# Editing a helical minibinder against 5-carboxymethyl-2-hydroxymuconate Delta-isomerase

The starting design was a helical minibinder of 78 residues, modelled against a mostly helical surface of 5-carboxymethyl-2-hydroxymuconate Delta-isomerase from Alphaproteobacteria. Every structure and binding effect described here was computed, and none was measured.

Starting design: GEARALREMLAAIADYERRVRDDARSPSDVTRLRYLMFKDLRAIVKRNGLPPEFLGKVADEILEFMALARAKKAELSQ

Target: MAHAIVEYSENIENIINLQDLIDKIHQCCLETGVFPAQGMRTRGVKRELFRVGNVNEEAFFVHIQIKMGPGRKENEKQRAMEEIFSVLELETENLRKKAPVALSIEVNELPEKLRINNNNLRDFNSIS

Modelled complex:
């Protein structure tokens, strides 16, 4: 079980194709080899109410929260985090050249026993 | 197999470190080289018939590259 939650300021949706960004982040997550392919859920969360830093210009943010099962080595989690964040940096590079943008990522481990996962995705899409 | 993939990945990482040091002229160049390195590493793993998890064998080297890339990007932003 793994989640990638892409939280973003509403104003960015007029500038970046958010579904395309979500698809690229999802594909990156799969390609890290750290997350189970059929257990990965990647989604956007729009924030209508926000403030970024202390600037007068229109500012933007994107924050990625990764939630994953326990048991991976620290350097594997760090590698995946860097790889995913690199995609976000690439896809926002043009915007960051002309506007204030705050980017961030974090990785959180889910509890071993205080979680339930029930999905049948492997029954339908078994070719990787 | 595995030994070949490991040697190829280590060689690729070293080559991209050199490219970042010597060839990058802008922060965008560093961003592109970083992307290409990951793409090449995944290709090495795949063509040797190995699963993506094999990237874990060079995780420390990837992290060292990321630190070098970050430092170079900061330098080029001056």
């Amino acid at each position: 079980m793994a989640h990638a939650i892409v939280e973003y300021s509403e104003n960015i949706e007029n500038i970046i194709n958010l579904q395309d960004l979500i698809d690229k982040i999802h594909q990156c997550c799969l390609e890290t080899g750290v997350f189970p392919a059929q257990g990965m859920r990647t989604r956007g969360v729009k924030r209508e109410l926000f403030r970024v830093g202390n600037v007068n210009e229109e500012a933007f943010f994107v924050h990625i929260q990764i939630k994953m099962g326990p048991g991976r080595k620290e350097n594997e989690k760090q590698r995946a985090m860097e790889e995913i964040f690199s995609v976000l940096e690439l896809e926002t590079e043009n915007l960051r050249k002309k506007a204030p943008v705050a980017l961030s990522i974090e990785v959180n481990e889910l509890p071993e026993k205080l979680r339930i996962n029930n999905n049948n995705l492997r029954d339908f899409n078994s070719i990787s | 197999g595995e030994a070949r993939a490991l040697r190829e990945m280590l060689a690729a990482i070293a080559d991209y470190e050199r490219r970042v040091r010597d060839d990058a002229r802008s922060p965008s160049d560093v961003t592109r080289l970083r992307y290409l390195m990951f793409k090449d590493l995944r290709a090495i793993v795949k063509r040797n018939g190995l699963p993506p998890e094999f990237l874990g064998k060079v995780a420390d080297e990837i992290l060292e590259f990321m630190a070098l890339a970050r430092a170079k990007k900061a330098e080029l932003s001056q």

The binder sat on its second and third helices. Along helix 2, T31 and Y35 rested on target L90, F38 lay against target E83, and R34 and R42 formed salt bridges with target glutamates. Along helix 3, A59, I62, L63 and M66 followed the target's surface from N75 to E82.

Each step edited the incumbent, the best design up to that point. Below, residues belong to the binder unless marked as the target's.

## Step 1: R34→Y/M66→H

R34 had a hydrogen bond to target S86 and a salt bridge with target E89, while M66 leaned on target E82. The pair of edits was predicted to be damaging.

Y34 lay against target E82 and S86, and H66 hydrogen-bonded to that same E82. However, the bridge to target E89 disappeared, as did the one from R70 to target E82. These losses may have outweighed the gains, which included a bridge from R32 to target E93.

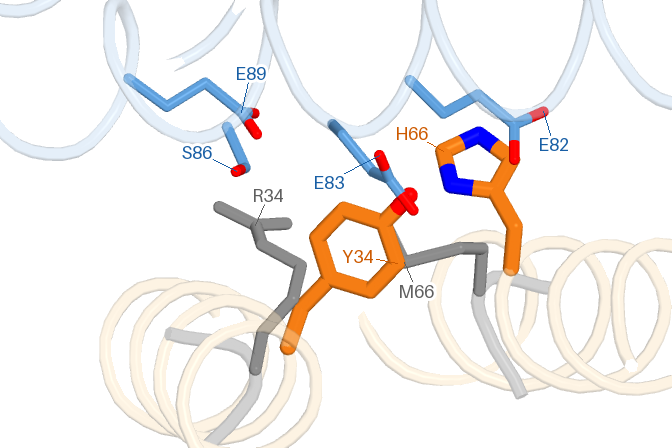
R34→Y/M66→H, with old side chains in gray, new ones in orange, and target E82, E83, S86 and E89 in blue. Only one of the repeated predictions is pictured each time, with dashes for its possible hydrogen bonds; the discussion ignores those that don't recur across predictions.

## Step 2: R34→K/L63→A

Lysine replaced the arginine facing target S86 and E89, and alanine replaced L63, which touched target N75 and Q78. The predicted effect was negative.

K34 kept the salt bridge but let go of target S86, and A63 made no lasting contact. Preserving a charge does not preserve everything a side chain does, though either edit could have caused the decline.

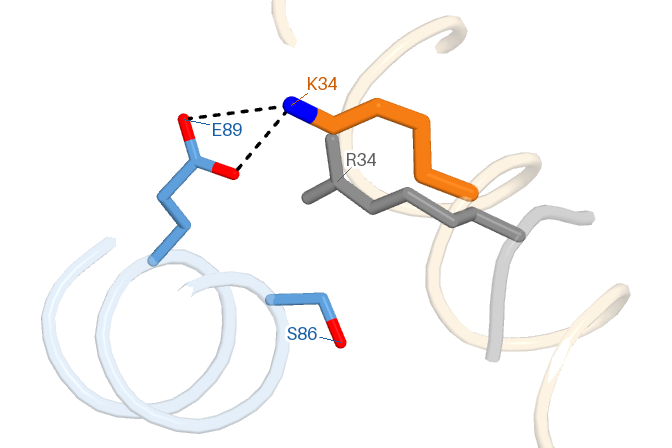
R34→K beside target S86 and E89.

## Step 3: F38→N/D60→A

F38 rested on target E83, and D60 hydrogen-bonded to target N75. Replacing them was predicted to be damaging.

The smaller side chains only grazed the target, and R42 lost its bridge to target E83. The missing aromatic surface and the lost polar contacts are both plausible causes.

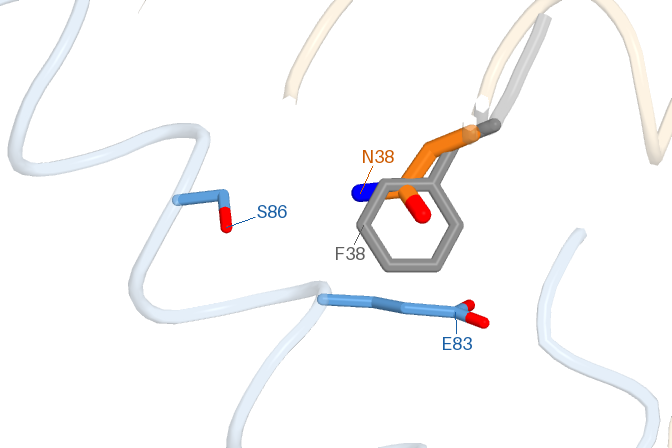
F38→N near target E83 and S86.

## Step 4: T31→I

T31 sat against target L90 and E93. Isoleucine here was predicted to be advantageous, and this design became the incumbent.

I31 kept the contact with target L90 and dropped the one with target E93. Isoleucine branches like threonine but has no hydroxyl, which probably suited a leucine neighbour. Elsewhere, K73 no longer sat close to the like charge of target R96.

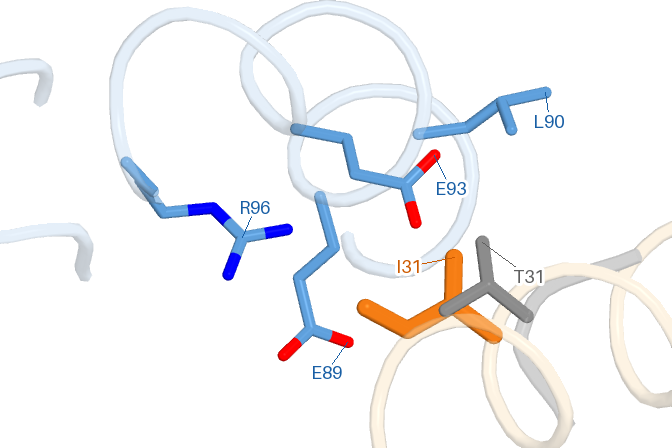
T31→I among target E89, L90, E93 and R96.

## Step 5: A59→S

In the incumbent, A59 touched target N75. Serine was predicted to be tolerated, with essentially no change, and was not adopted at this step.

S59 added contact with target R79 and hydrogen bonds to target E76 and R79. A hydroxyl must give up water to make such bonds, which may explain why they brought no net gain.

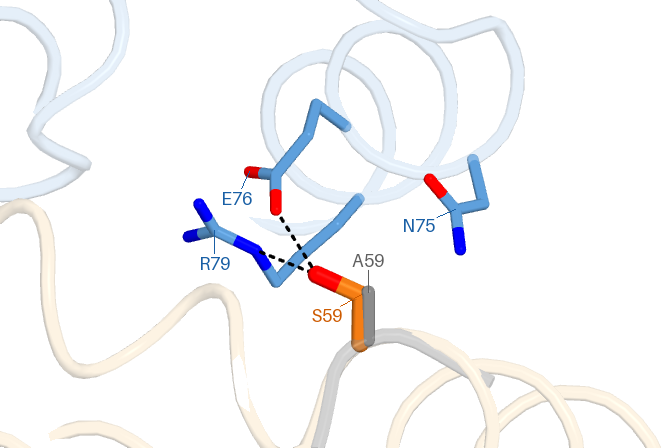
A59→S with target N75, E76 and R79.

## Step 6: I31→V/M66→R

I31 lay on target L90, and M66 on target E82. The predicted effect of editing both was strongly negative.

The binder could no longer be placed reliably, so there were no new contacts to interpret. An arginine near a glutamate looks attractive on paper, but that was not enough here, and its effect cannot be separated from the shortening of I31.

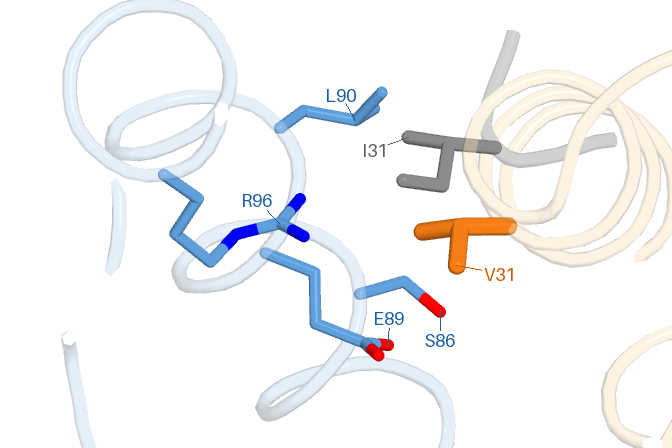
I31→V near target S86, E89, L90 and R96.

## Step 7: K73→R

K73 formed a salt bridge with target E89 in the incumbent. The swap to arginine was predicted to be damaging.

R73 kept the bridge but also came close to target R96. Repulsion between the positive charges may have been the cost in this setting.

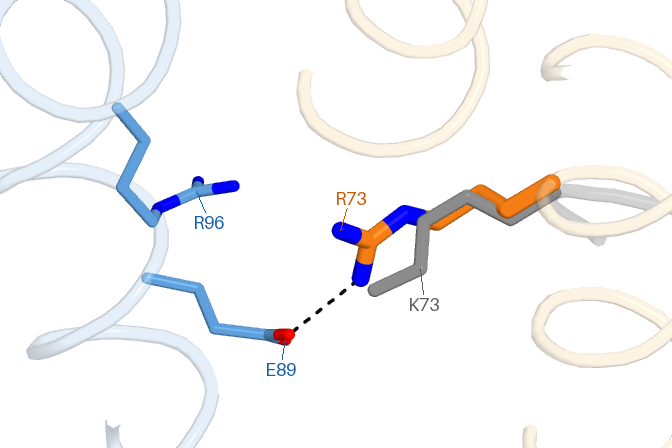
K73→R with target E89 and R96.

## Step 8: R42→E/I62→K/L63→F

R42 bridged target E31 and E83, I62 rested on target R79, and L63 met target N75 and Q78. Together, the edits were predicted to be severely damaging.

No dependable binding arrangement emerged. Judging from the incumbent, E42 would have faced acidic residues, K62 an arginine, and F63 a space fitted to leucine. Any of these could have contributed.

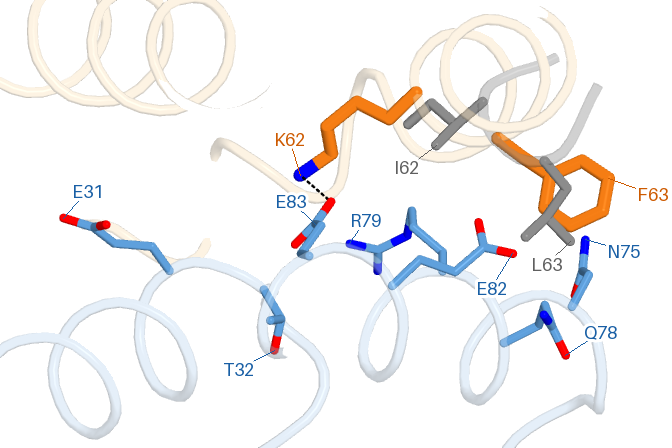
L63→F and I62→K, with target residues including N75, Q78, R79 and E82.

## Step 9: S28→R/L63→T/R70→N

S28 hydrogen-bonded to target E93, L63 lay against target N75 and Q78, and R70 paired with target E82. This combination had a large negative predicted effect.

The binder's position became uncertain. Disturbing contacts on both helices at once may have left too little to hold it.

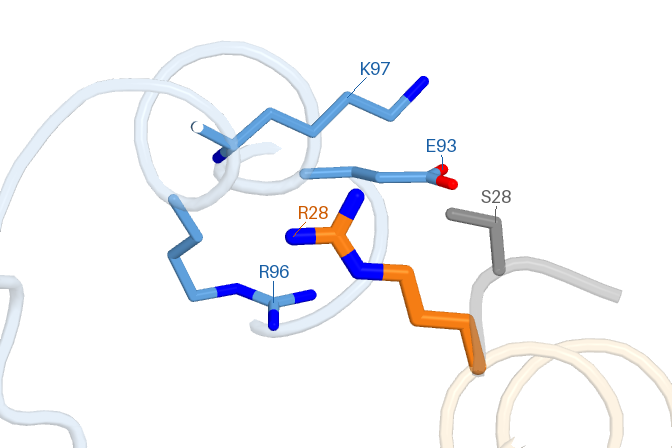
S28→R near target E93, R96 and K97.

## Step 10: D23→E

D23, in helix 1, had no persistent contact with the target. Glutamate was predicted to be tolerated, with a neutral effect, and the incumbent stayed.

E23 also made no lasting contact. Little change is what one would expect from keeping the same charge away from the interface.

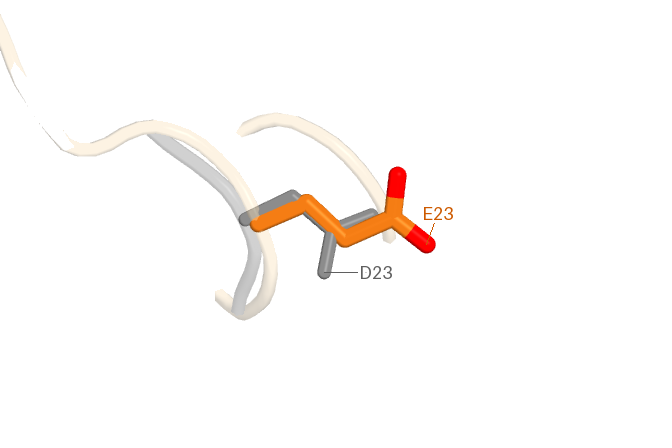
D23→E, with no target residue close enough to draw.

## Step 11: F38→E/R70→N

F38 covered part of target E83, and R70 bridged to target E82. The edits were predicted to be highly damaging.

The modelled complex was too uncertain to read. A likely explanation is electrostatic, since the pair added a negative charge and removed a positive one opposite an acidic patch, although losing the ring may also have mattered.

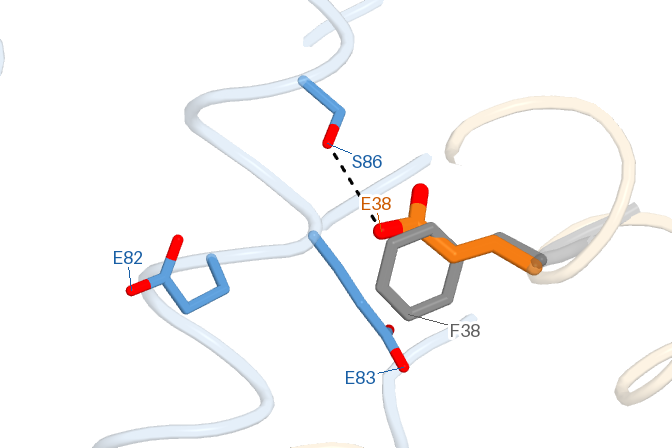
F38→E with target E82, E83 and S86.

## Step 12: R34→L

This step changed only R34, the partner of target S86 and E89. Its predicted effect was negative, so the incumbent still carried T31→I alone.

L34 merely brushed target E89, while I31 gained contact with it. Leucine can supply neither the hydrogen bond nor the salt bridge, and in this design nothing seemed to make up for them.

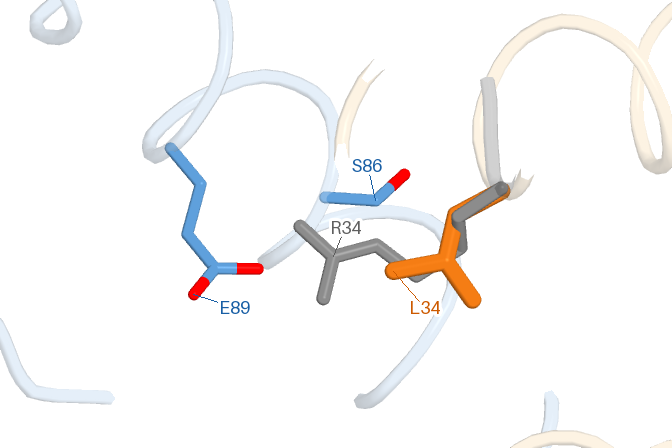
R34→L beside target S86 and E89.

## Step 13: L55→K/A59→S/K73→R

L55 only skimmed target E31, T32 and R79, while A59 touched target N75 and K73 bridged to target E89. The combination was predicted to be advantageous, and all three edits entered the incumbent.

K55 hydrogen-bonded to the backbone of target E31, lay against target T32 and formed a salt bridge with target E83, despite the nearby positive charge of target R79. S59 hydrogen-bonded to target R79, and R73 again sat by target E89 and R96. On the same incumbent, A59→S alone had been neutral and K73→R alone negative. That suggests K55 made the difference, whether by itself or in cooperation with them.

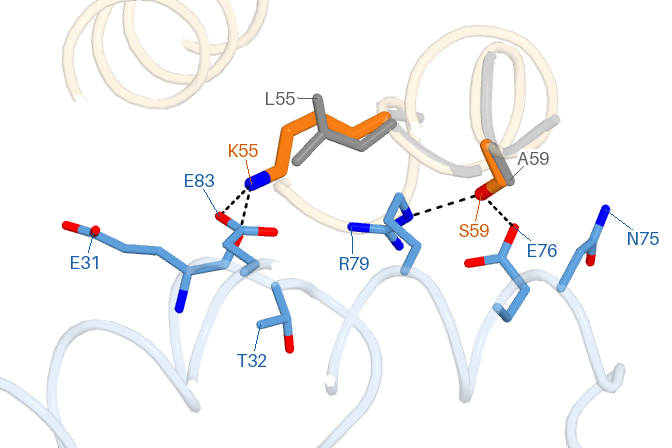
L55→K and A59→S with target E31, T32, N75, E76, R79 and E83.

## Step 14: R34→V/K72→R

R34 still engaged target S86 and E89, whereas K72 had no stable target partner. The predicted effect was positive, and both edits were carried forward.

V34 scarcely reached target S86, and R72 made no lasting contact. Around them, Y35 gained contact with target V87, F38 with target E82, and I31 shifted from target L90 to target E89. The smaller residue may have let helix 2 settle differently in this background. Still, the contacts do not clearly explain the gain, and neither edit was tested alone.

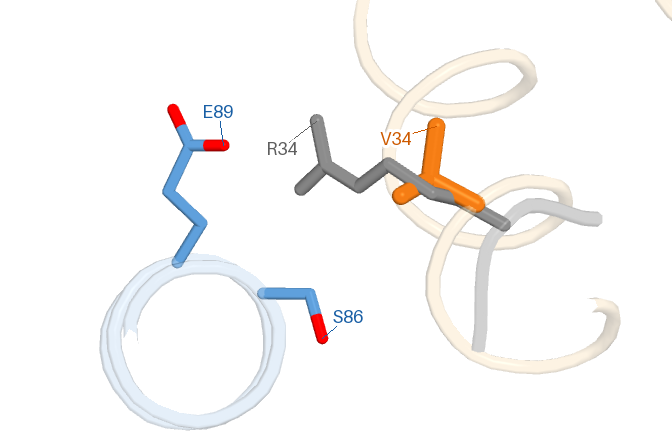
R34→V beside target S86 and E89.

## Step 15: S28→N/R42→E/P52→R

S28 hydrogen-bonded to target E93, R42 paired with target E31 and E83, and P52 rested on target E31. A strongly negative effect was predicted.

As in step 8, a design containing R42→E had no trustworthy placement. Repulsion from the target's glutamates fits both results, but other edits accompanied the charge reversal each time.

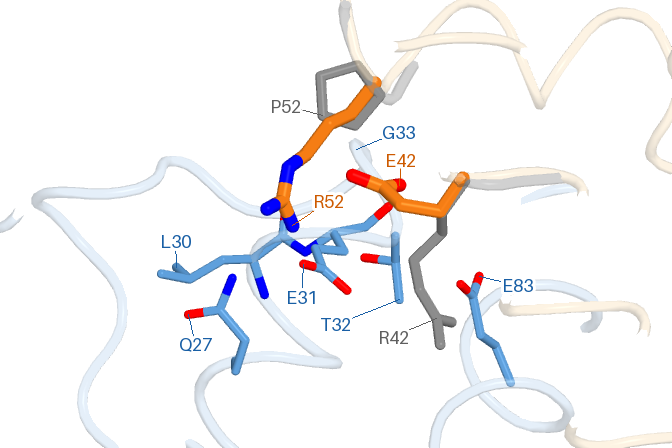
P52→R and R42→E laid onto the earlier design's pose, with target Q27, L30, E31, T32, G33 and E83.

## Step 16: D15→E/N48→H/P52→H

Neither D15 nor N48 had a regular target contact, while P52 lay against target E31. These edits were predicted to be advantageous and gave a new incumbent.

H52 stayed against target E31 and added a hydrogen bond to its backbone. Next door, E53 traded contact with target G33 for a salt bridge with target R72. These changes offer a plausible reason, although E15 and H48, which stayed off the interface, may have helped indirectly.

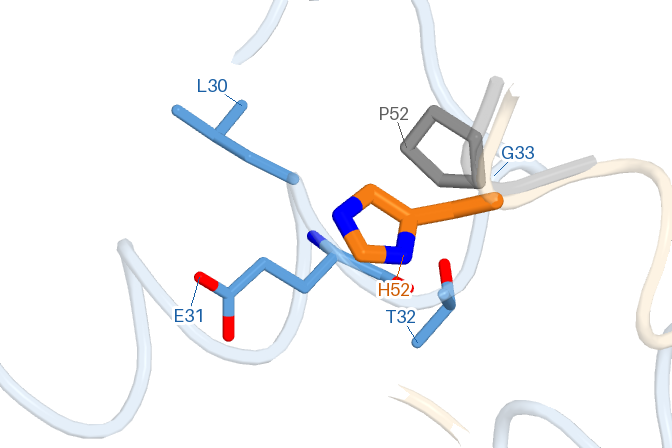
P52→H with target L30, E31, T32 and G33.

## The final design

The design from step 16 was the best overall, with a large predicted advantage over the start and a confidently modelled interface. It carried D15→E/T31→I/R34→V/N48→H/P52→H/L55→K/A59→S/K72→R/K73→R.

Final design: GEARALREMLAAIAEYERRVRDDARSPSDVIRLVYLMFKDLRAIVKRHGLPHEFKGKVSDEILEFMALARARRAELSQ

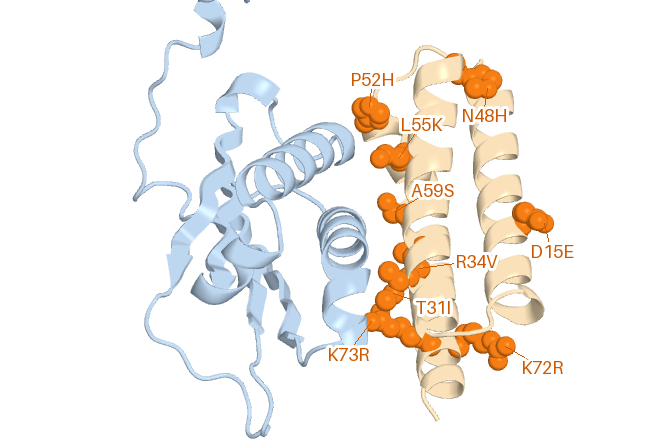
The final complex, with the target in pale blue, the binder in pale orange and side chains that differ from the start as orange spheres.

## What this target wants from a binder

The predictions favor positive side chains facing the target's glutamates. In the final model, R42 paired with target E31 and E83, K55 with target E83, R70 with target E82, R73 with target E89, and R32 with target E93.

Among these charges, they favor substantial nonpolar or aromatic side chains: I31 near target E89 and L90, Y35 on target V87 and L90, F38 across target E82, E83 and S86, and I62, L63 and M66 along target N75 to E82. Hydrogen bonds completed the interface, from H52 and K55 to the backbone of target E31, from S28 to target E93, and from S59 and D60 to the target's N75, E76 and R79. Most of these positions were not tested singly, so their individual worth is uncertain.

Position 34 resisted a simple rule: leucine fared worse than arginine, yet valine was part of an improved design in a later background. The predictions argue against acidic residues at 38 or 42 and against giving up L63 or R70, although that evidence came from combined edits. They also favor caution with positive charge near target R96, even on a surface this acidic.